A histidine in a loop of the target, a DUF6036 domain-containing protein from Actinomycetota, marked the site considered here. Around it lay alanines and aromatic side chains, with charged residues on the flanks. The binder was an 81-residue miniprotein that met this surface with two helices and their connecting loop. All structures and binding outcomes described here were computed rather than measured.

Target sequence: MFDAPLDAAQIKRYLAELADTLHDDQQRTVIIVGGALLAWHGLRESTHDVDSIKRLDTVLKNAVMRVAQRYDLAPKWLNDSAAAFIPATFKPDECEILLEHPSLLVLGIPWNQLFLMKLFASRATDTEDIEAIWPHCSFGTVDDAVLAFYEAYPHAAHDEYLADHVTLII

Starting binder: GLANLTPEGRADLERAARLGREELERFFETFFEQVEEFLAEAEGSPSDEEDFEEFIDQYQEELEKNLRIIRQRLIRRLRRN

The predicted pose of the binder on its target:
């Protein structure tokens, strides 16, 4: 099935295959976010794709396509659509190392930033994810998280009900 | 309503409107910065075009959220006053 969801084991396997497919001496980096990171940590069973907040260059995109063809995956099973929504407070050195390979470094976004990204996207289906992420965050209070949210997304219009909404979710 | 606004209520509503304008200005400044970054990194492939369209769609959704928040703020201030 080309659009079958990916579980943690499949994500780990296909990222390793991707690393083996890269042939040049340049170590590339992907920074995993969204449902793939939740699956990696056991908070979700699966995800539809693997999102990176770091843009993929042409060589990496071609390698992603080759792995997809080899294993009958969606062409963009690994993609960079999340790159447009990087939190302004994101710091690469705070990421967790998920996979280290000479050709590919796979990082996971910090929990606080993952929470803020999910809150920014805030679709009806994100409530369970936001609730699951909260215990891993280092926010002291909901008000602290809301302040962090507007630092991360200064272009978001201020929602006077955001703190109440977060309180209801967590 | 508008006909019954006190000077304090009118000032409150005008302040809310100015805040909304400022929020939209920041939103569009961020949007066009992201467009410029995308174009600087794009290599002109069909994949880049598809990614650009998805990026635009996502920003449209975010604009709608911002407008909804600003609208609700203005309506609440009008009803309160």
């Amino acid at each position: 099935m080309f659009d079958a969801p990916l579980d943690a084991a499949q994500i780990k396997r296909y990222l390793a295959e991707l690393a083996d497919t890269l042939h040049d001496d340049q170590q590339r980096t992907v920074i995993i976010v969204g449902g793939a990171l939740l699956a990696w940590h056991g908070l979700r069973e699966s995800t539809h794709d693997v999102d990176s907040i770091k843009r993929l260059d042409t060589v990496l995109k071609n390698a992603v396509m080759r792995v997809a063809q080899r294993y009958d995956l969606a062409p963009k099973w690994l993609n960079d659509s999340a790159a447009a929504f990087i939190p302004a407070t994101f710091k690469p050195d705070e990421c967790e190392i998920l996979l280290e390979h000479p050709s590919l470094l796979v990082l996971g976004i910090p929990w606080n930033q993952l929470f803020l990204m999910k809150l920014f996207a805030s679709r009806a289906t994100d409530t369970e994810d936001i609730e699951a992420i909260w215990p891993h965050c280092s926010f002291g209070t909901v008000d602290d998280a809301v302040l962090a949210f507007y630092e991360a997304y200064p272009h978001a219009a201020h929602d006077e009900y955001l703190a109440d909404h977060v309180t209801l979710i967590i | 309503g508008l006909a019954n606004l006190t000077p304090e209520g009118r000032a409150d509503l005008e302040r809310a409107a100015r805040l909304g304008r400022e929020e939209l200005e920041r939103f569009f400044e961020t949007f066009f910065e992201q467009v410029e970054e995308f174009l600087a990194e794009a290599e002109g492939s069909p994949s880049d075009e598809e990614d650009f369209e998805e990026f635009i769609d996502q920003y449209q959704e975010e604009l709608e959220k911002n407008l909804r928040i600003i609208r609700q703020r203005l309506i609440r201030r009008l009803r309160r006053n």

The first binder variant, p.Phe27Ala, was expected to be a much weaker binder than the starting design. Phe27, in helix 1, had only grazed target His155, yet with alanine no reliable complex emerged. So light a contact did not explain the loss; the ring may also have supported the binder's fold.

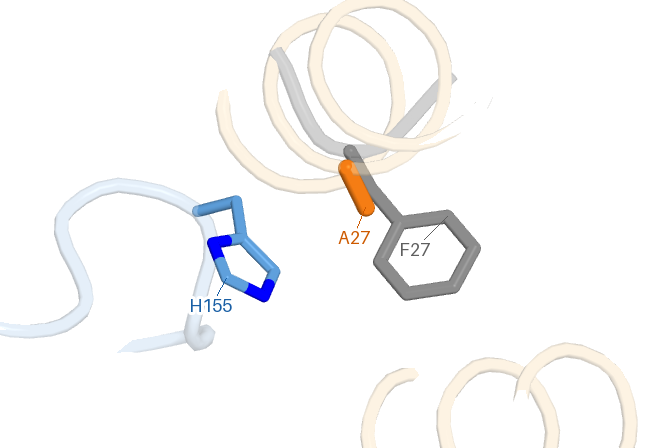
The p.Phe27Ala variant overlaid on the earlier pose near target His155, with the old side chain gray, the new one orange and the target residue blue. The close-ups each come from a single predicted structure, whose polar contacts are dashed; the description keeps to bonds found in a majority of the models.

In helix 2, p.Asn66Val was predicted to impair binding severely. Asn66 had rested against target Ala157 and hydrogen-bonded to its backbone, whereas the valine variant found no convincing placement. Valine's side chain cannot form hydrogen bonds, so it probably left that backbone without a partner.

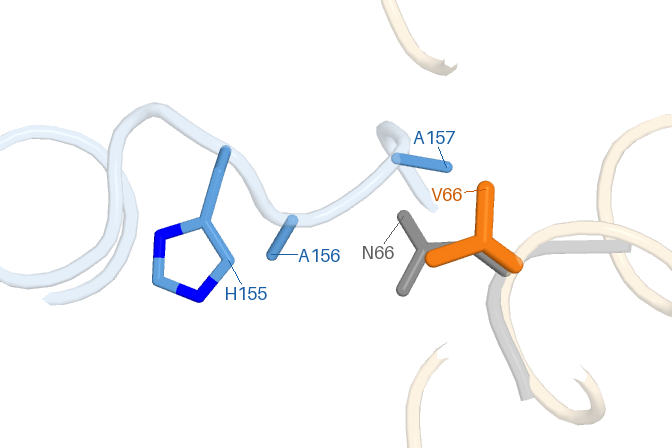
The p.Asn66Val variant overlaid on the earlier pose, with target His155, Ala156 and Ala157.

The calculation strongly disfavored p.Glu23Ser. From helix 1, Glu23 had lain against target Ala157 and hydrogen-bonded to the backbone of His158. With serine the binding mode became uncertain, plausibly because this short, neutral side chain lacked glutamate's reach and charge.

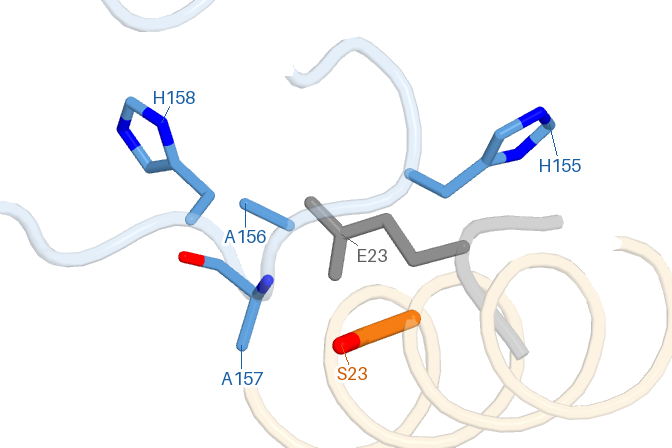
Replacement p.Glu23Ser beside target His155, Ala156, Ala157 and His158.

Replacement p.Glu62Ala, in helix 2, was predicted to be beneficial, and this variant became the current lead. Glu62 had pressed against target Phe120, which alanine scarcely reached. Meanwhile, binder Asn66 gained a hydrogen bond to the backbone of target His155 and a contact with Ala156. Removing a charge from beside an aromatic ring may have lowered the cost of shedding water and let the helix settle against the target's loop.

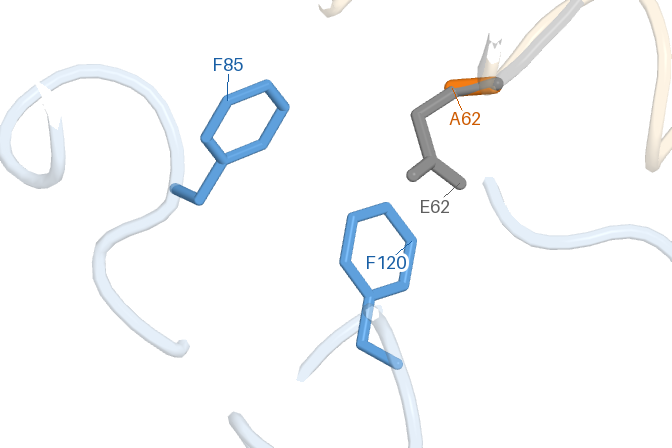
Replacement p.Glu62Ala with target Phe85 and Phe120.

Made on this lead, p.Asp51Gln/p.Asn66Val was predicted to be highly damaging. Asp51 in helix 2 had formed salt bridges with target Lys61 and Lys76, despite lying near target Asp80, while Asn66 had bonded to the backbone of target His155 and Ala157. The variant had no dependable pose. Because Val66 alone had been so costly earlier, the effect of Gln51 could not be separated.

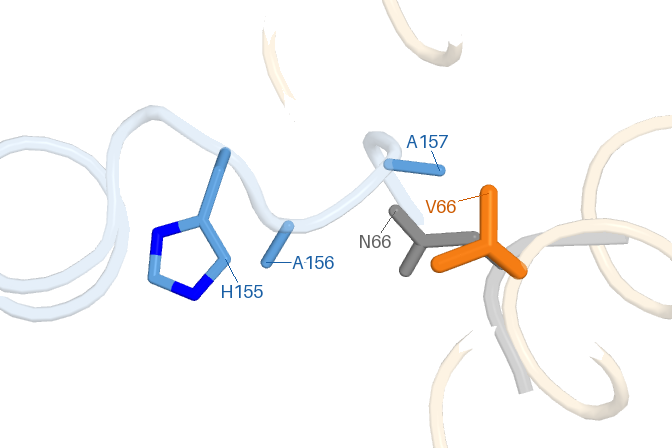
The p.Asn66Val replacement of this pair, overlaid on the earlier pose near target His155, Ala156 and Ala157.

With p.Arg76Tyr, the design was expected to be a far weaker binder than the current lead. Arg76, late in helix 2, had lain against target Glu160 and Tyr161 and formed a salt bridge with the glutamate. Tyrosine gave no well-defined complex, suggesting that a neutral ring could not stand in for a flexible, positively charged side chain.

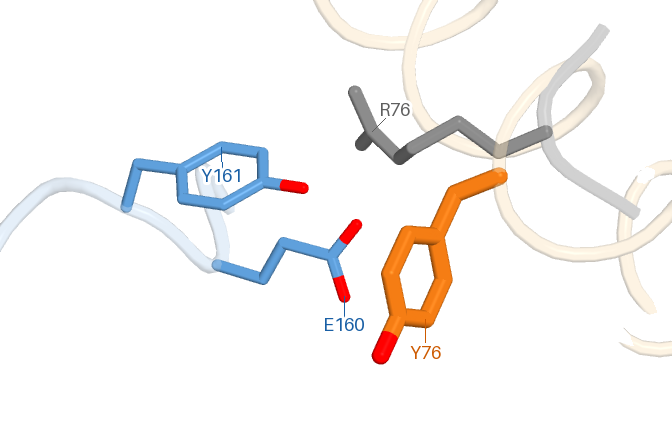
The p.Arg76Tyr variant overlaid on the earlier pose, with target Glu160 and Tyr161.

The helix 1 pair p.Phe27Ser/p.Phe38Ala was predicted to be strongly deleterious. In the current lead, Phe27 had contacted target His155 and Phe38 had contacted target Arg55. Without both rings, the binder could not be placed reliably. Lost packing was a likely cause, although the share of each replacement remained unknown.

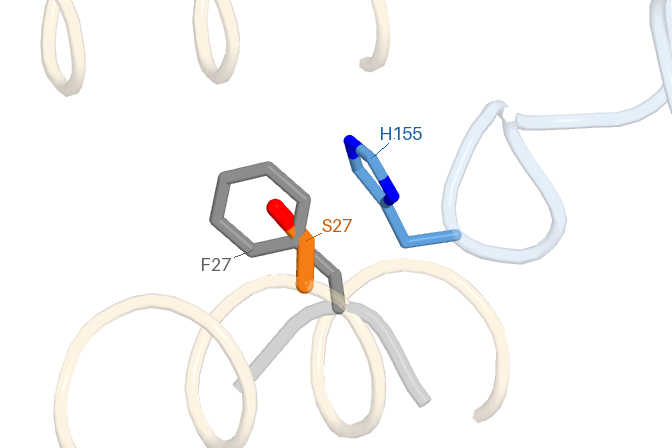
Replacement p.Phe27Ser next to target His155.

Two glutamines, p.Asp51Gln/p.Arg76Gln, were predicted to impair binding greatly. They removed the charges that had paired binder Asp51 with target Lys61 and Lys76, and binder Arg76 with target Glu160, and no credible complex remained. Neutral amides were probably poor substitutes for salt bridges, though neither replacement was tested alone.

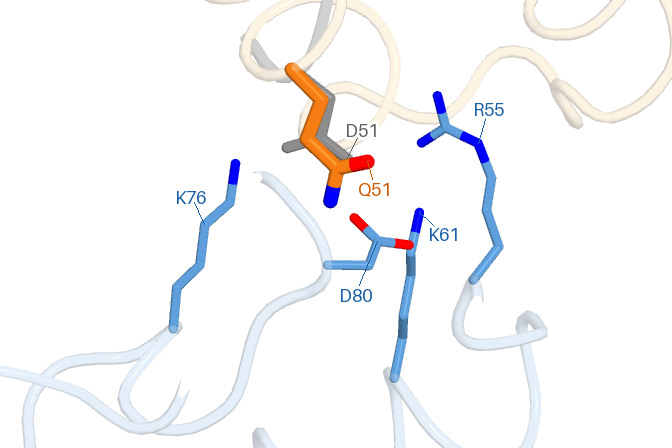
The p.Asp51Gln replacement of this pair, overlaid on the earlier pose near target Arg55, Lys61, Lys76 and Asp80.

Variant p.Ile69Ala was heavily disfavored by the calculation. Ile69 in helix 2 had nestled against target Ala157 and Asp159, and trimming it left the complex unresolved. A methyl group was presumably too small to cover this part of the target's loop.

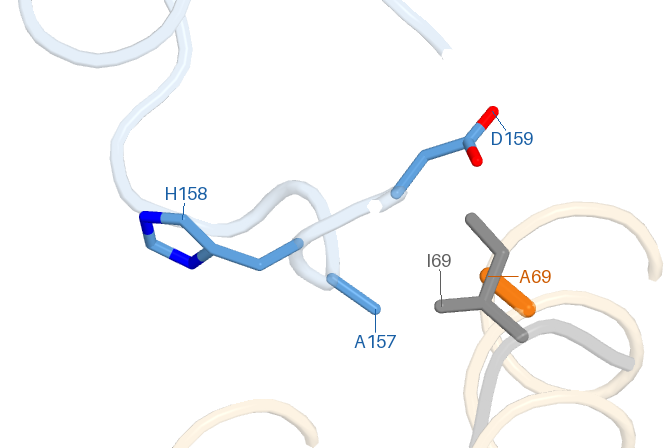
Replacement p.Ile69Ala with target Ala157, His158 and Asp159.

The combination p.Ile69Glu/p.Arg76Phe was predicted to be very damaging. It put an acid where binder Ile69 had touched target Asp159 and removed binder Arg76's salt bridge with target Glu160. No clear docking arrangement emerged. Both replacements made the binder more negative beside an acidic patch, so either could have been responsible.

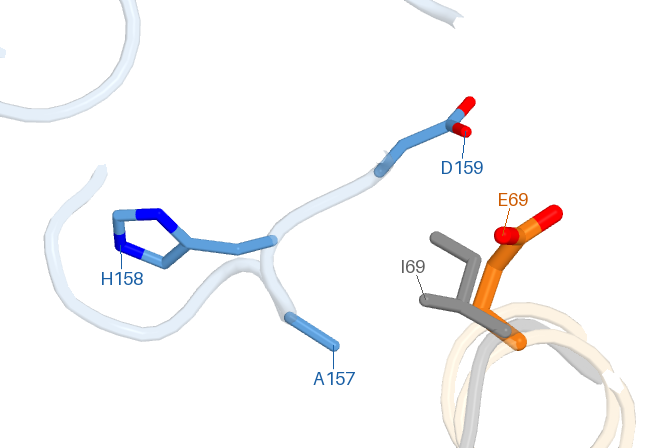
The p.Ile69Glu replacement of this pair, overlaid on the earlier pose near target Ala157, His158 and Asp159.

The pair p.Ser45Asp/p.Tyr59Trp was predicted to improve binding and joined Ala62 in the current lead. In the binder's loop, Ser45 had lacked a lasting contact, whereas Asp45 touched and hydrogen-bonded to target Thr58 and formed a salt bridge with Lys61. In helix 2, Tyr59 had bonded to the backbone of target Ala84 and leaned on Phe85; the larger tryptophan instead met target His155. The new charge pair, the broader ring or both may have helped.

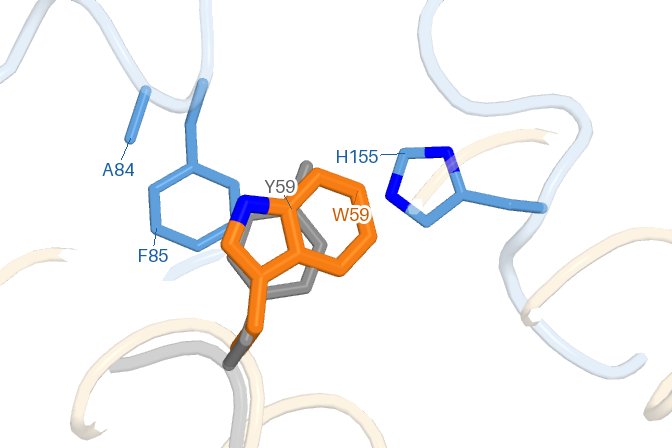
Replacement p.Tyr59Trp with target Ala84, Phe85 and His155.

A charge reversal, p.Glu23Lys, was expected to give a much weaker binder than this lead. Glu23 had still contacted target Ala157 and the backbone of His158, but the lysine variant lacked a trustworthy pose. Lysine is long yet cannot accept a hydrogen bond, which this backbone probably required.

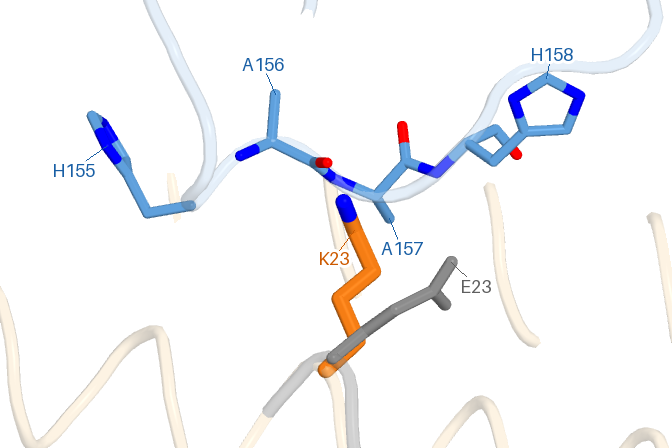
The p.Glu23Lys variant overlaid on the earlier pose, with target His155, Ala156, Ala157 and His158.

In helix 1, p.Gln34Arg was predicted to be advantageous and was carried into the current lead. Gln34 had merely brushed target Ala84, whereas arginine hydrogen-bonded to its backbone, and binder Ala62 came to rest against target Phe85. The longer side chain likely brought a donor within reach of the backbone carbonyl.

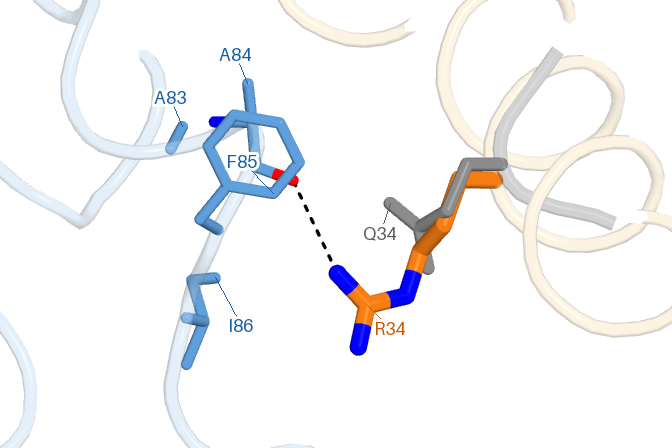
Replacement p.Gln34Arg with target Ala83, Ala84, Phe85 and Ile86.

Variant p.Trp59Ser was predicted to be severely deleterious. In the current lead, Trp59 had lain against both target Phe85 and His155 while bonding to the backbone of Ala84. Serine left the binder's position uncertain, presumably being too small to span these residues.

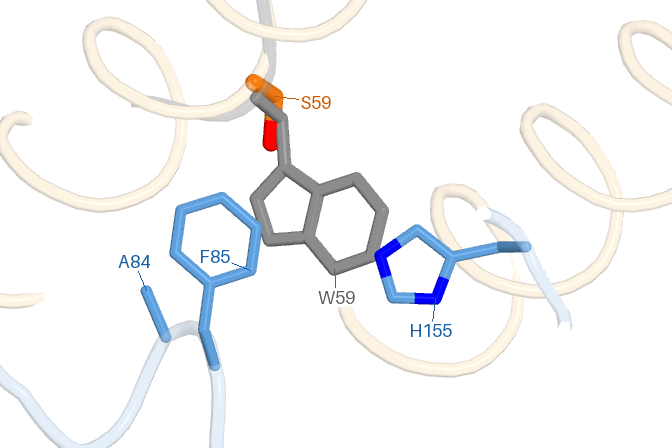
The p.Trp59Ser variant overlaid on the earlier pose, with target Ala84, Phe85 and His155.

Replacement p.Glu23Asp was disfavored by the calculation, though less sharply than serine or lysine had been. Aspartate kept the contact with target Ala157 but lost the hydrogen bond to the backbone of His158. A new bond from binder Glu43 to the backbone of target Thr58 did not compensate. The charge was preserved, but the side chain was apparently one methylene too short.

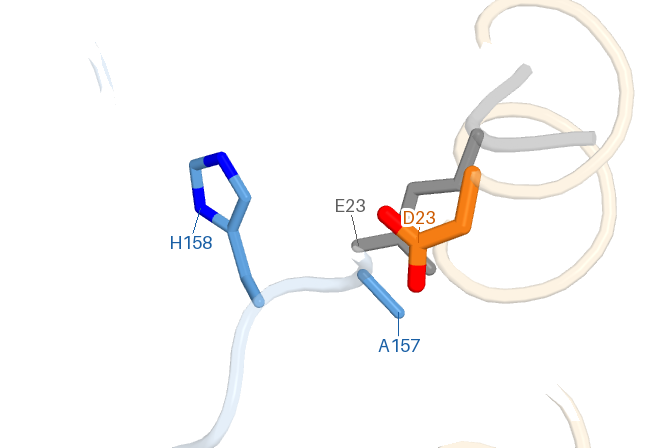
Replacement p.Glu23Asp with target Ala157 and His158.

The best design overall, p.Gln34Arg/p.Ser45Asp/p.Tyr59Trp/p.Glu62Ala, had a confidently modelled interface and was expected to be a far stronger binder than the start.

Final binder: GLANLTPEGRADLERAARLGREELERFFETFFERVEEFLAEAEGDPSDEEDFEEFIDQWQEALEKNLRIIRQRLIRRLRRN

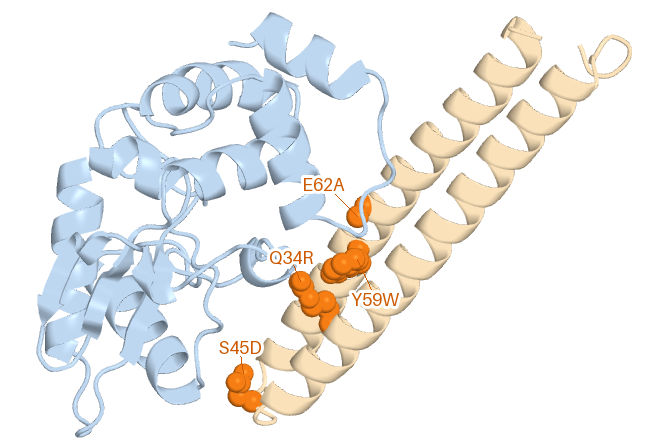
The whole final complex, with the target pale blue, the binder pale orange and side chains that differ from the start as orange spheres.

Taken together, the predictions favored a binder that gripped the target's His155 loop and the residues just beyond it. On the binder, this meant a long acid at 23 and a hydrogen-bonding amide at 66 for the backbone, an aromatic ring at 27, a bulky hydrophobic side chain at 69, and arginine at 76 facing target Glu160. Around target Ala84 and Phe85, they favored a long donor at binder position 34, a large aromatic at 59 and a small neutral residue at 62. Binder acids at 45 and 51 suited the target's lysine-bearing flank, although that evidence came only from paired replacements. The predictions argued against trimming the large nonpolar side chains, shortening or removing partners of the target's backbone, and neutralizing or reversing the charges at binder positions 23 and 76.